Design review: a helical minibinder against the DUF6968 domain-containing protein

Target, DUF6968 domain-containing protein (the sequence may be one domain of it): MPGSRFLSGSDAMIILTHRLRLQSPQGERAIEIAIHQPEPDDRCWTCAYSIGWPDRTRKSQAYGLDALQALVMALQKIGSEIYTSDHHRSGSLRAEGDERGYGFPVPQGLKDMVIGSDADLV
Binder, starting design, 67 residues: MKYKEAAKKLLEKAIEKDDDKKARALYRFLSLYDHFSDNGDDEKAKRLFKAFADDVDIDFEELLKLA

The binder meets the target mainly through its second helix, with the first and third helices on either side. In the starting design, helix 2 ran across a mixed surface. At one end, Arg24 paired with the target's Asp66 and lay against its Leu65 and Gln69. In the middle, Tyr27 sat among the target's Cys44, Tyr63, Gly64 and Leu65, and Ser31 met Ala62, Tyr63, Met73 and Lys77. At the far end, His35 reached Glu81 and Thr84. Helix 1 added Glu12 near the target's Met1, while helix 3 brought Leu48 to Pro107, Gly109 and Leu110 and Arg47 to Asp112. The site therefore offers greasy patches with charged residues of both signs among them.

Both the structures and the verdicts here are computed: each binding label rests on how a predicted interface scored, not on a measurement. Below, "the template" means the best design so far, and each design is compared with it.

The first design carried F36Y/R47D. Phe36, on helix 2, had only marginal contact with the target's Ser80. Arg47, on helix 3, used its side chain to hydrogen-bond the backbone of Gly109 and formed a salt bridge with Asp112. This design was predicted to bind worse, and the template stayed as it was. The model did not settle on a reliable placement, so there are no new contacts to read. Asp47 would set a negative charge near the target's negative Asp112, a likely problem, but the two mutations were not separated.

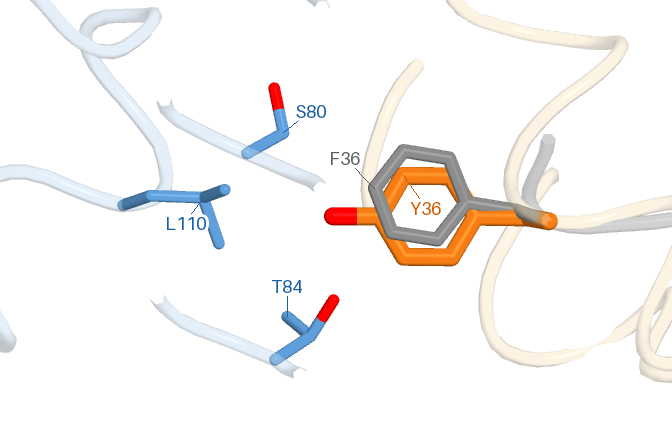
F36Y in close-up, with the old side chain in gray, the new one in orange and the target's Ser80, Thr84 and Leu110 in blue. Here and below, any dashes link polar atoms that lie close in one sampled model; a bond that most other predictions lack is treated as absent in the text.

Next came K9Y/L48K. Lys9, on helix 1, had no lasting contact with the target, whereas Leu48, on helix 3, rested against Pro107, Gly109 and Leu110. The pair was inferior by the computed score and was not kept. Again the modelled complex was too uncertain to give new contacts. A plausible reason is that lysine puts a charge where leucine had met a largely nonpolar patch, though K9Y may have contributed.

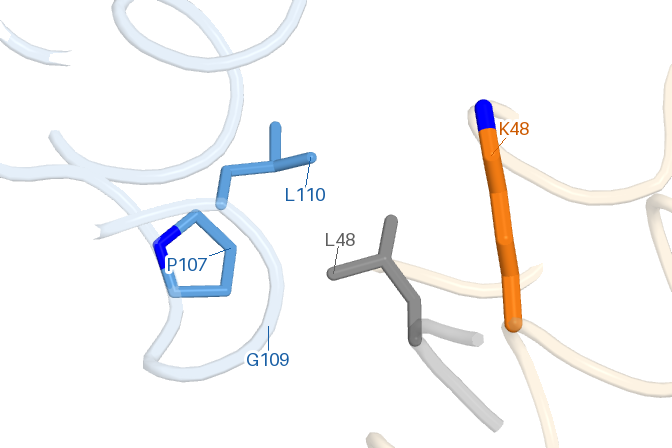
L48K, laid onto the earlier design's pose, beside the target's Pro107, Gly109 and Leu110.

The following design combined K8E/I15F, both on helix 1. Lys8 only grazed the target's Pro2, and Ile15 only grazed Arg43. Predicted affinity was higher, and both mutations entered the template. Phe15 now lay against Arg43 and Leu65, while Glu8 had no steady partner; elsewhere, His35 gained contact with Ser80. The larger aromatic side chain probably covers more of the target than isoleucine did, but the pair was never split.

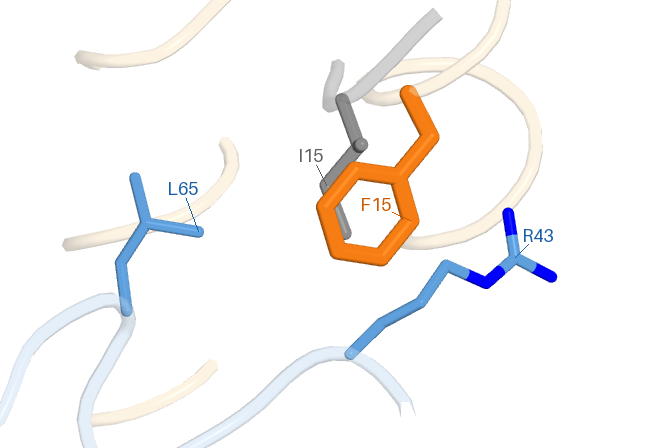
I15F in close-up, with the target's Arg43 and Leu65.

S31L was then tried alone. Ser31 sits in the middle of helix 2, against the target's Ala62 and Met73. Its side chain hydrogen-bonded the backbone of Tyr63, and its own backbone hydrogen-bonded Lys77. The mutation was predicted to diminish binding, so Ser31 stayed. No trustworthy arrangement emerged for Leu31. Leucine is bulkier and branched, and crowding at this close contact may be the reason.

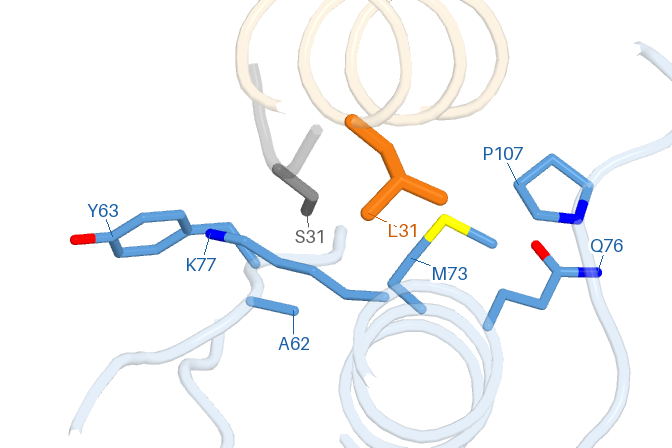
S31L in close-up, with the target's Ala62, Tyr63, Met73, Gln76, Lys77 and Pro107.

E12I changed a helix 1 residue that, in the template, formed a salt bridge with the target's Arg43. The design was predicted to bind worse, and Glu12 was retained. The interface was not modelled with confidence, so the contacts of Ile12 are unknown. Isoleucine has no charge to offer Arg43, which is the simplest likely explanation.

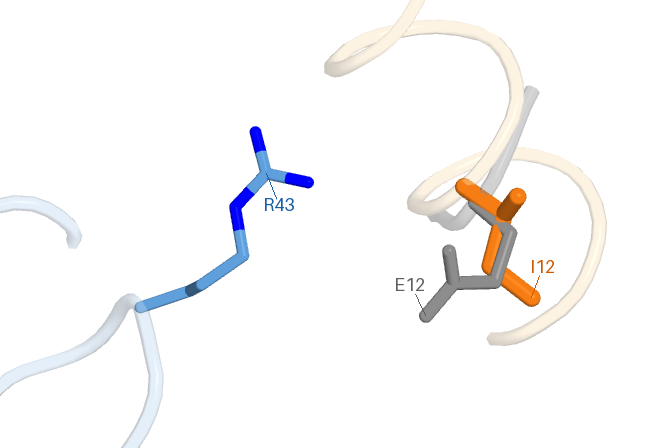
E12I in close-up, with the target's Arg43.

Position 31 came up again with S31M, replacing the same serine and its contacts with Ala62, Tyr63, Met73 and Lys77. Predicted binding was essentially unchanged, and the template kept serine. Met31 lay along Met73, Gln76, Lys77 and Pro107. In exchange, Tyr27 lost its hydrogen bond to the backbone of Arg43, and Leu32 lost its contacts with Met73 and Lys77. Methionine cannot make serine's side-chain hydrogen bond either, so that loss alone does not explain the leucine result; methionine's flexible, unbranched chain may simply be easier to accommodate.

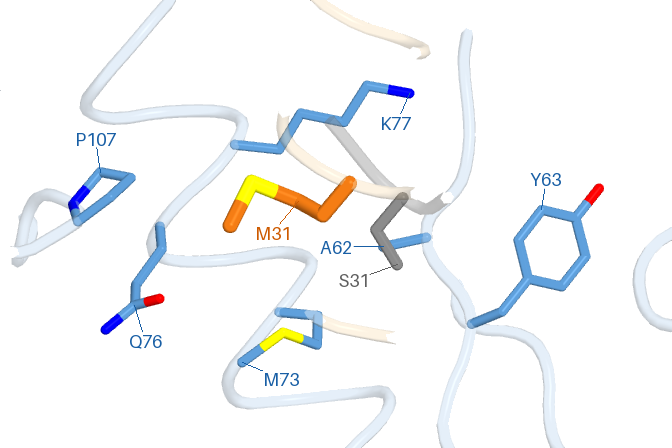
S31M in close-up, with the target's Ala62, Tyr63, Met73, Gln76, Lys77 and Pro107.

The next design joined Y27R/F36K, both on helix 2. Tyr27 hydrogen-bonded the backbone of Arg43 through its side chain and nestled against Cys44, Tyr63, Gly64 and Leu65. Phe36 had no steady contact in this template. The design was far inferior by the computed score, and neither mutation was carried forward. The prediction gave no dependable view of the new side chains. Arginine brings a positive charge to a patch that tyrosine had filled with an aromatic ring, a likely mismatch, but F36K changed at the same time.

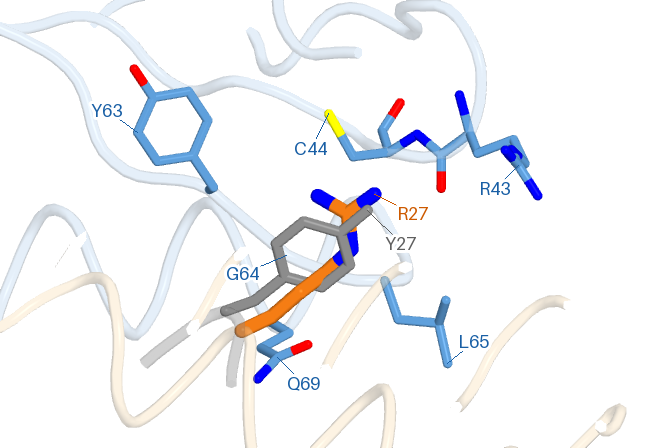
Y27R, laid onto the earlier design's pose, beside the target's Arg43, Cys44, Tyr63, Gly64, Leu65 and Gln69.

R28A/H35Y followed, also on helix 2. Arg28 lay against the target's Met73. His35 touched Ser80 and Glu81 and hydrogen-bonded Thr84. Together the mutations were predicted to boost binding, and both joined the template. Ala28 still met Met73 despite its small size. Tyr35 kept Glu81 and the hydrogen bond to Thr84, and neighboring Phe36 took up contact with Ser80. Tyrosine may suit this spot because it offers both an aromatic ring and a polar group, though the gain cannot be assigned to either mutation.

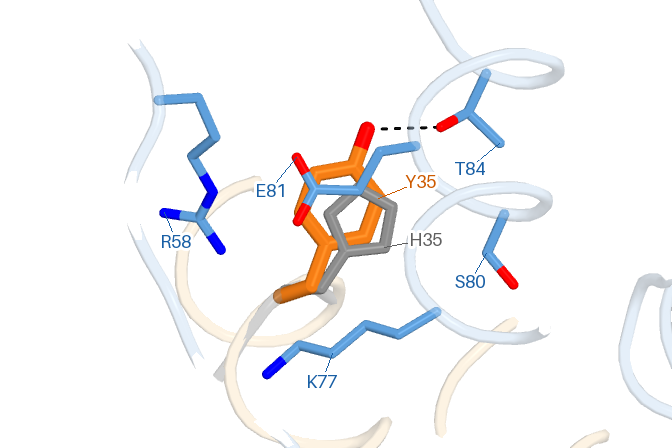
H35Y in close-up, with the target's Arg58, Lys77, Ser80, Glu81 and Thr84.

D34S/K44H touched two helices. Asp34, on helix 2, formed a salt bridge with the target's Lys77; Lys44, on helix 3, made slight contact with Thr84 and Met113. Predicted affinity was lower, and the template was left alone. Ser34 now only skimmed Lys77, while His44 settled against Leu110 and Phe36 gained Thr84. Losing the opposite charge facing Lys77 is the likelier cost, but this design could not prove it.

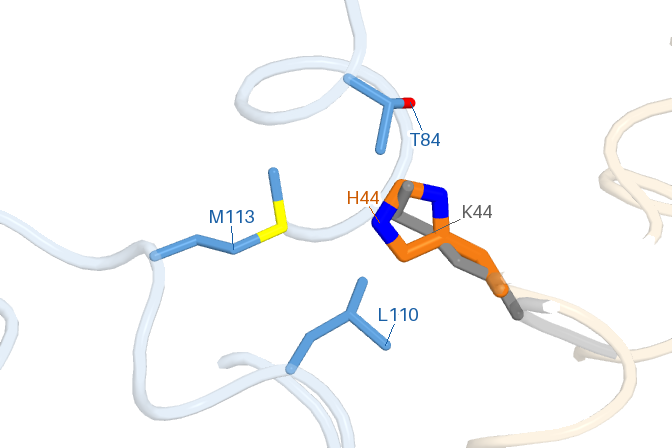
K44H in close-up, with the target's Thr84, Leu110 and Met113.

L32M/D34Y returned to helix 2. Leu32 covered parts of Met73, Lys77 and Pro107, and Asp34 again held its salt bridge with Lys77. This design was predicted to bind far worse and was dropped. Met32 contacted Gln76, Lys77 and Pro107, so much of that contact survived, while Tyr34 turned up against the target's Phe6. The missing negative charge opposite Lys77 is again a reasonable suspect, with the share of L32M left open.

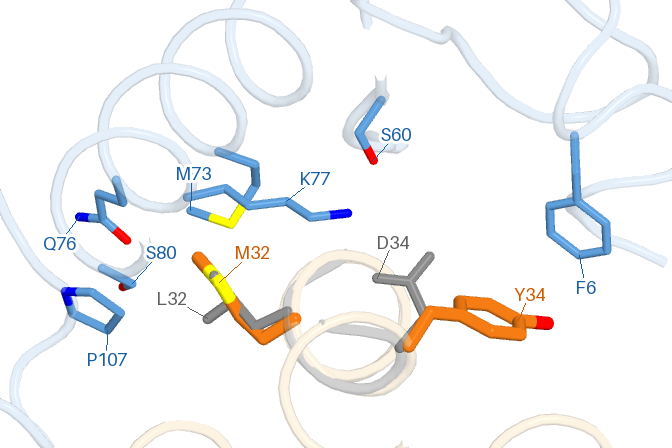
L32M and D34Y in close-up, with the target's Phe6, Ser60, Met73, Gln76, Lys77, Ser80 and Pro107.

In L32V/D38E, the first mutation trimmed Leu32, which touched Met73, Lys77 and Pro107. The second lengthened Asp38, a residue near the end of helix 2 with no steady target contact. The design was superior by the computed score, and both mutations were adopted. Val32 kept Lys77 and Pro107 but gave up Met73, and Glu38 formed a salt bridge with the target's Arg58. Around them, Tyr35 gained Arg58 but lost its hydrogen bond to Thr84, Phe36 gained Thr84, and Ser31 lost Met73. The new charge pair, within reach of the longer glutamate, is a plausible source of the gain, but L32V was never tested apart from it.

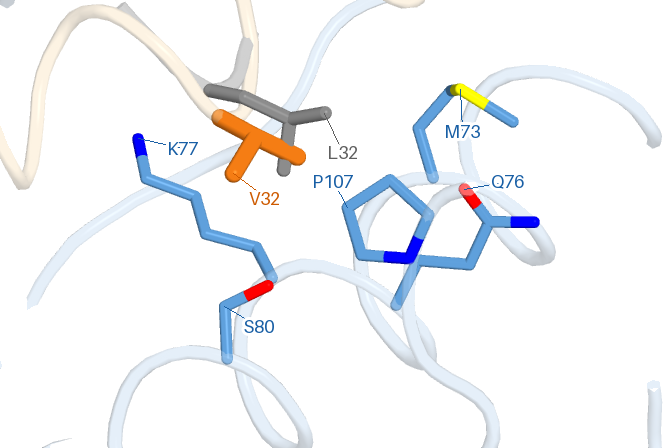
L32V in close-up, with the target's Met73, Gln76, Lys77, Ser80 and Pro107.

A28N/A51L enlarged two alanines. Ala28, on helix 2, lay against Met73, and Ala51, on helix 3, had fleeting contact with Gly109. The pair was predicted to diminish binding and was not kept. Yet Asn28 still met Met73 and added a hydrogen bond to Gln69, and Leu51 touched Gly109 as lightly as before. Ser31 regained Met73, and Tyr35 regained its hydrogen bond to Thr84 but lost Arg58. These contacts do not explain the poorer result.

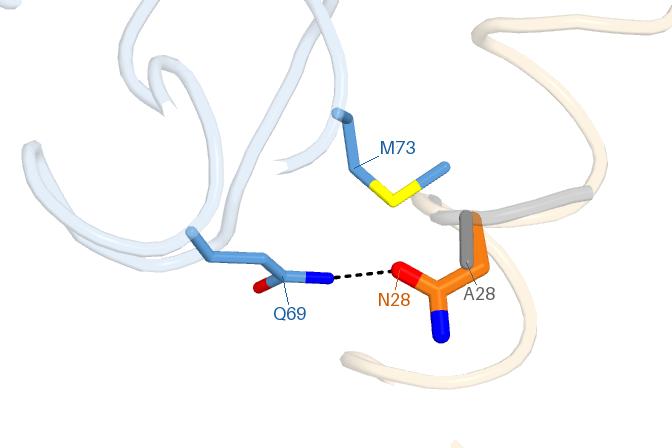
A28N in close-up, with the target's Gln69 and Met73.

D20F/R24F altered the start of helix 2. Asp20 rested against the target's Leu65. Arg24 touched Leu65 and Gln69 and formed a salt bridge with Asp66, and its backbone hydrogen-bonded Gln69. Predicted affinity was far lower, and both original residues stayed. No reliable pose was available for the two phenylalanines. Phenylalanine cannot replace arginine's charge opposite Asp66, which probably mattered, though D20F may share the blame.

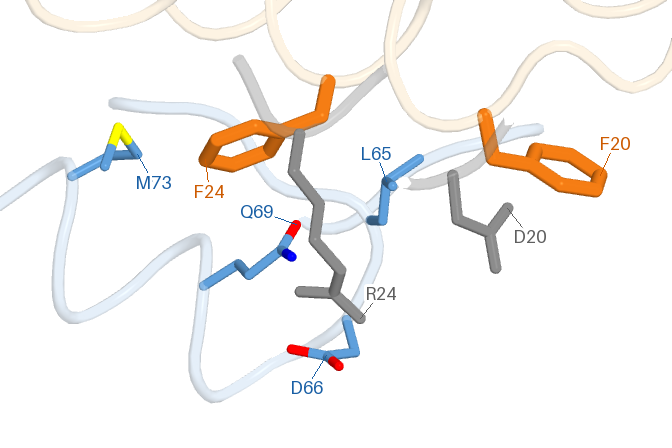
D20F and R24F in close-up, with the target's Leu65, Asp66, Gln69 and Met73.

D34S was then tested by itself. In the current template, Asp34 was modelled in only light contact with Lys77. The mutation was predicted to bind worse, so aspartate stayed. Ser34 actually hydrogen-bonded Lys77, but it is neutral, and that bond may not make up for a lost negative charge. The result shows that D34S is unfavorable without K44H, in line with the earlier pair.

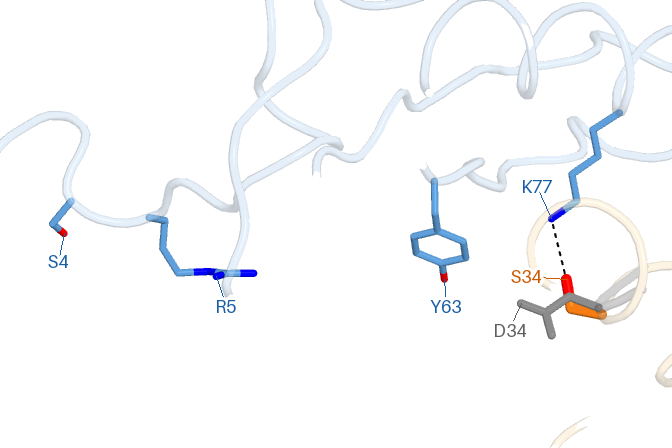
D34S in close-up, with the target's Ser4, Arg5, Tyr63 and Lys77.

Y27L/K44H revisited two positions. Tyr27 hydrogen-bonded the backbone of Arg43 and sat against Cys44, Tyr63, Gly64 and Leu65, while Lys44 lay against Leu110 and Met113. The design was predicted to bind about as well as the template, which was not changed. Leu27 kept the four nonpolar-patch contacts and added Pro2, but lost the hydrogen bond; His44 kept both of its neighbors. Tyr35 regained its hydrogen bond to Thr84 and lost Arg58. Leucine is also nonpolar, which may be why it could stand in for tyrosine here.

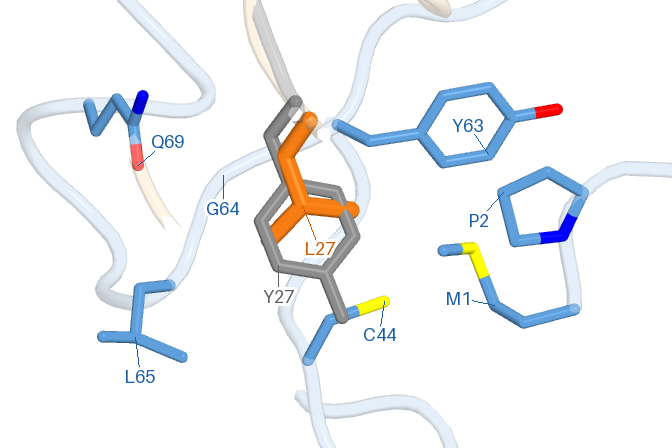
Y27L in close-up, with the target's Met1, Pro2, Cys44, Tyr63, Gly64, Leu65 and Gln69.

A28L/E38M changed helix 2 at two contact points: Ala28 against Met73, and Glu38 in its salt bridge with Arg58. The pair was predicted to bind far worse, and the template kept both residues. The model gave no firm placement for the new side chains. Methionine cannot supply the charge that Arg58 had met, a likely part of the loss, but the bulk of Leu28 could also have contributed.

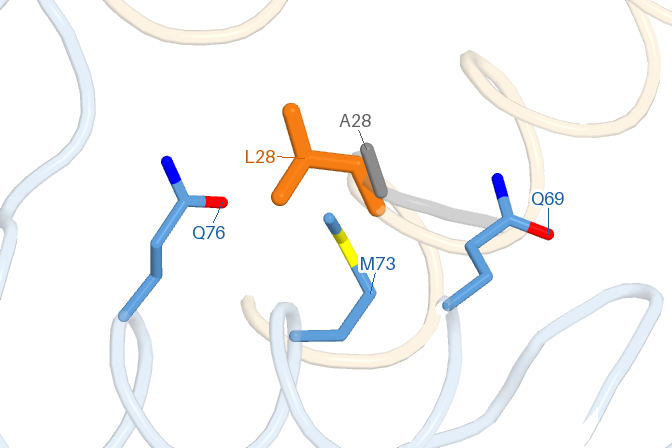
A28L in close-up, with the target's Gln69, Met73 and Gln76.

D34Y was next tried without a partner. Asp34 was again in light contact with the target's Lys77. Predicted binding was far weaker, and the mutation was rejected. Tyr34 lay against Tyr63, but Val32 lost Lys77, Lys44 lost Leu110 and Leu48 lost Pro107. A bulky, uncharged side chain appears to be a poor substitute for a small, negative one. D34Y is thus unfavorable on its own, without any help from L32M.

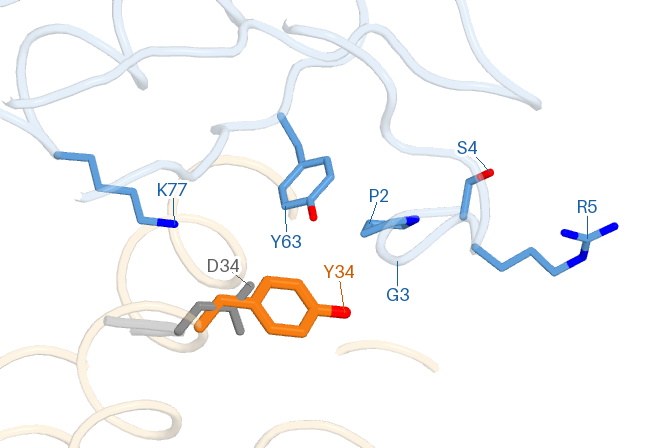
D34Y in close-up, with the target's Pro2, Gly3, Ser4, Arg5, Tyr63 and Lys77.

A45G changed a helix 3 residue with no steady target contact. The design was superior by the computed score, and the mutation joined the template. Gly45 did not touch the target either, and no other contact was gained or lost. The contacts offer no explanation for this gain.

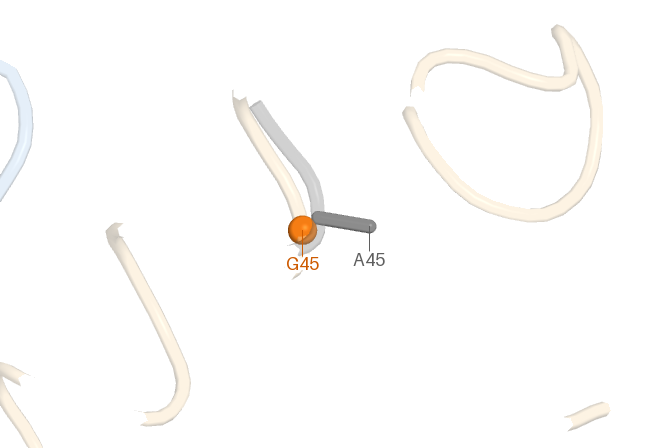
A45G in close-up, with no target residue near enough to be drawn.

That design was the overall best, combining K8E, I15F, R28A, L32V, H35Y, D38E and A45G. It was predicted to bind far better than the starting design, through an interface modelled with confidence.

Binder, best design: MKYKEAAEKLLEKAFEKDDDKKARALYAFLSVYDYFSENGDDEKGKRLFKAFADDVDIDFEELLKLA

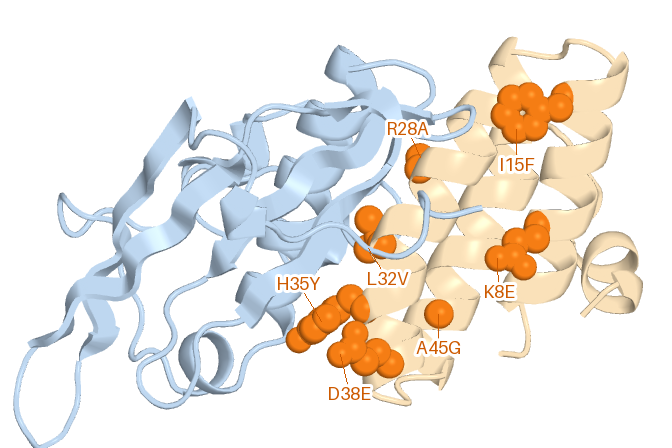
The whole complex, with the target in pale blue, the binder in pale orange and the side chains that differ from the start as orange spheres.

For this target, the predictions favor a binder whose second helix carries most of the interface and whose charges answer the target's own. The clearest case is position 34: aspartate faces Lys77, and serine and tyrosine were each unfavorable alone. Glutamate at 12 suits Arg43, and isoleucine there was worse. Arginine at 24 for Asp66, arginine at 47 for Asp112 and glutamate at 38 for Arg58 fit the same pattern, but the evidence comes from paired mutations.

Between these charges, the predictions favor side chains matched to the surface. Position 27 wants a nonpolar or aromatic group against Cys44, Tyr63, Gly64 and Leu65: tyrosine served, leucine appeared tolerable alongside K44H, and arginine featured in a much poorer pair. Leucine at 48 suits Pro107, with lysine suspect. Phenylalanine at 15 and tyrosine at 35 came in with improved pairs, as did valine at 32. Position 31 accepts serine or methionine but not leucine, and alanine at 28 looks safer than asparagine or leucine, though both of those were tested with partners. Glycine at 45 helped in the model for reasons the contacts do not show. The main things to avoid are removing a charge that faces an opposite one, placing a charge on a greasy patch, and assuming that a new contact or hydrogen bond will by itself raise predicted affinity.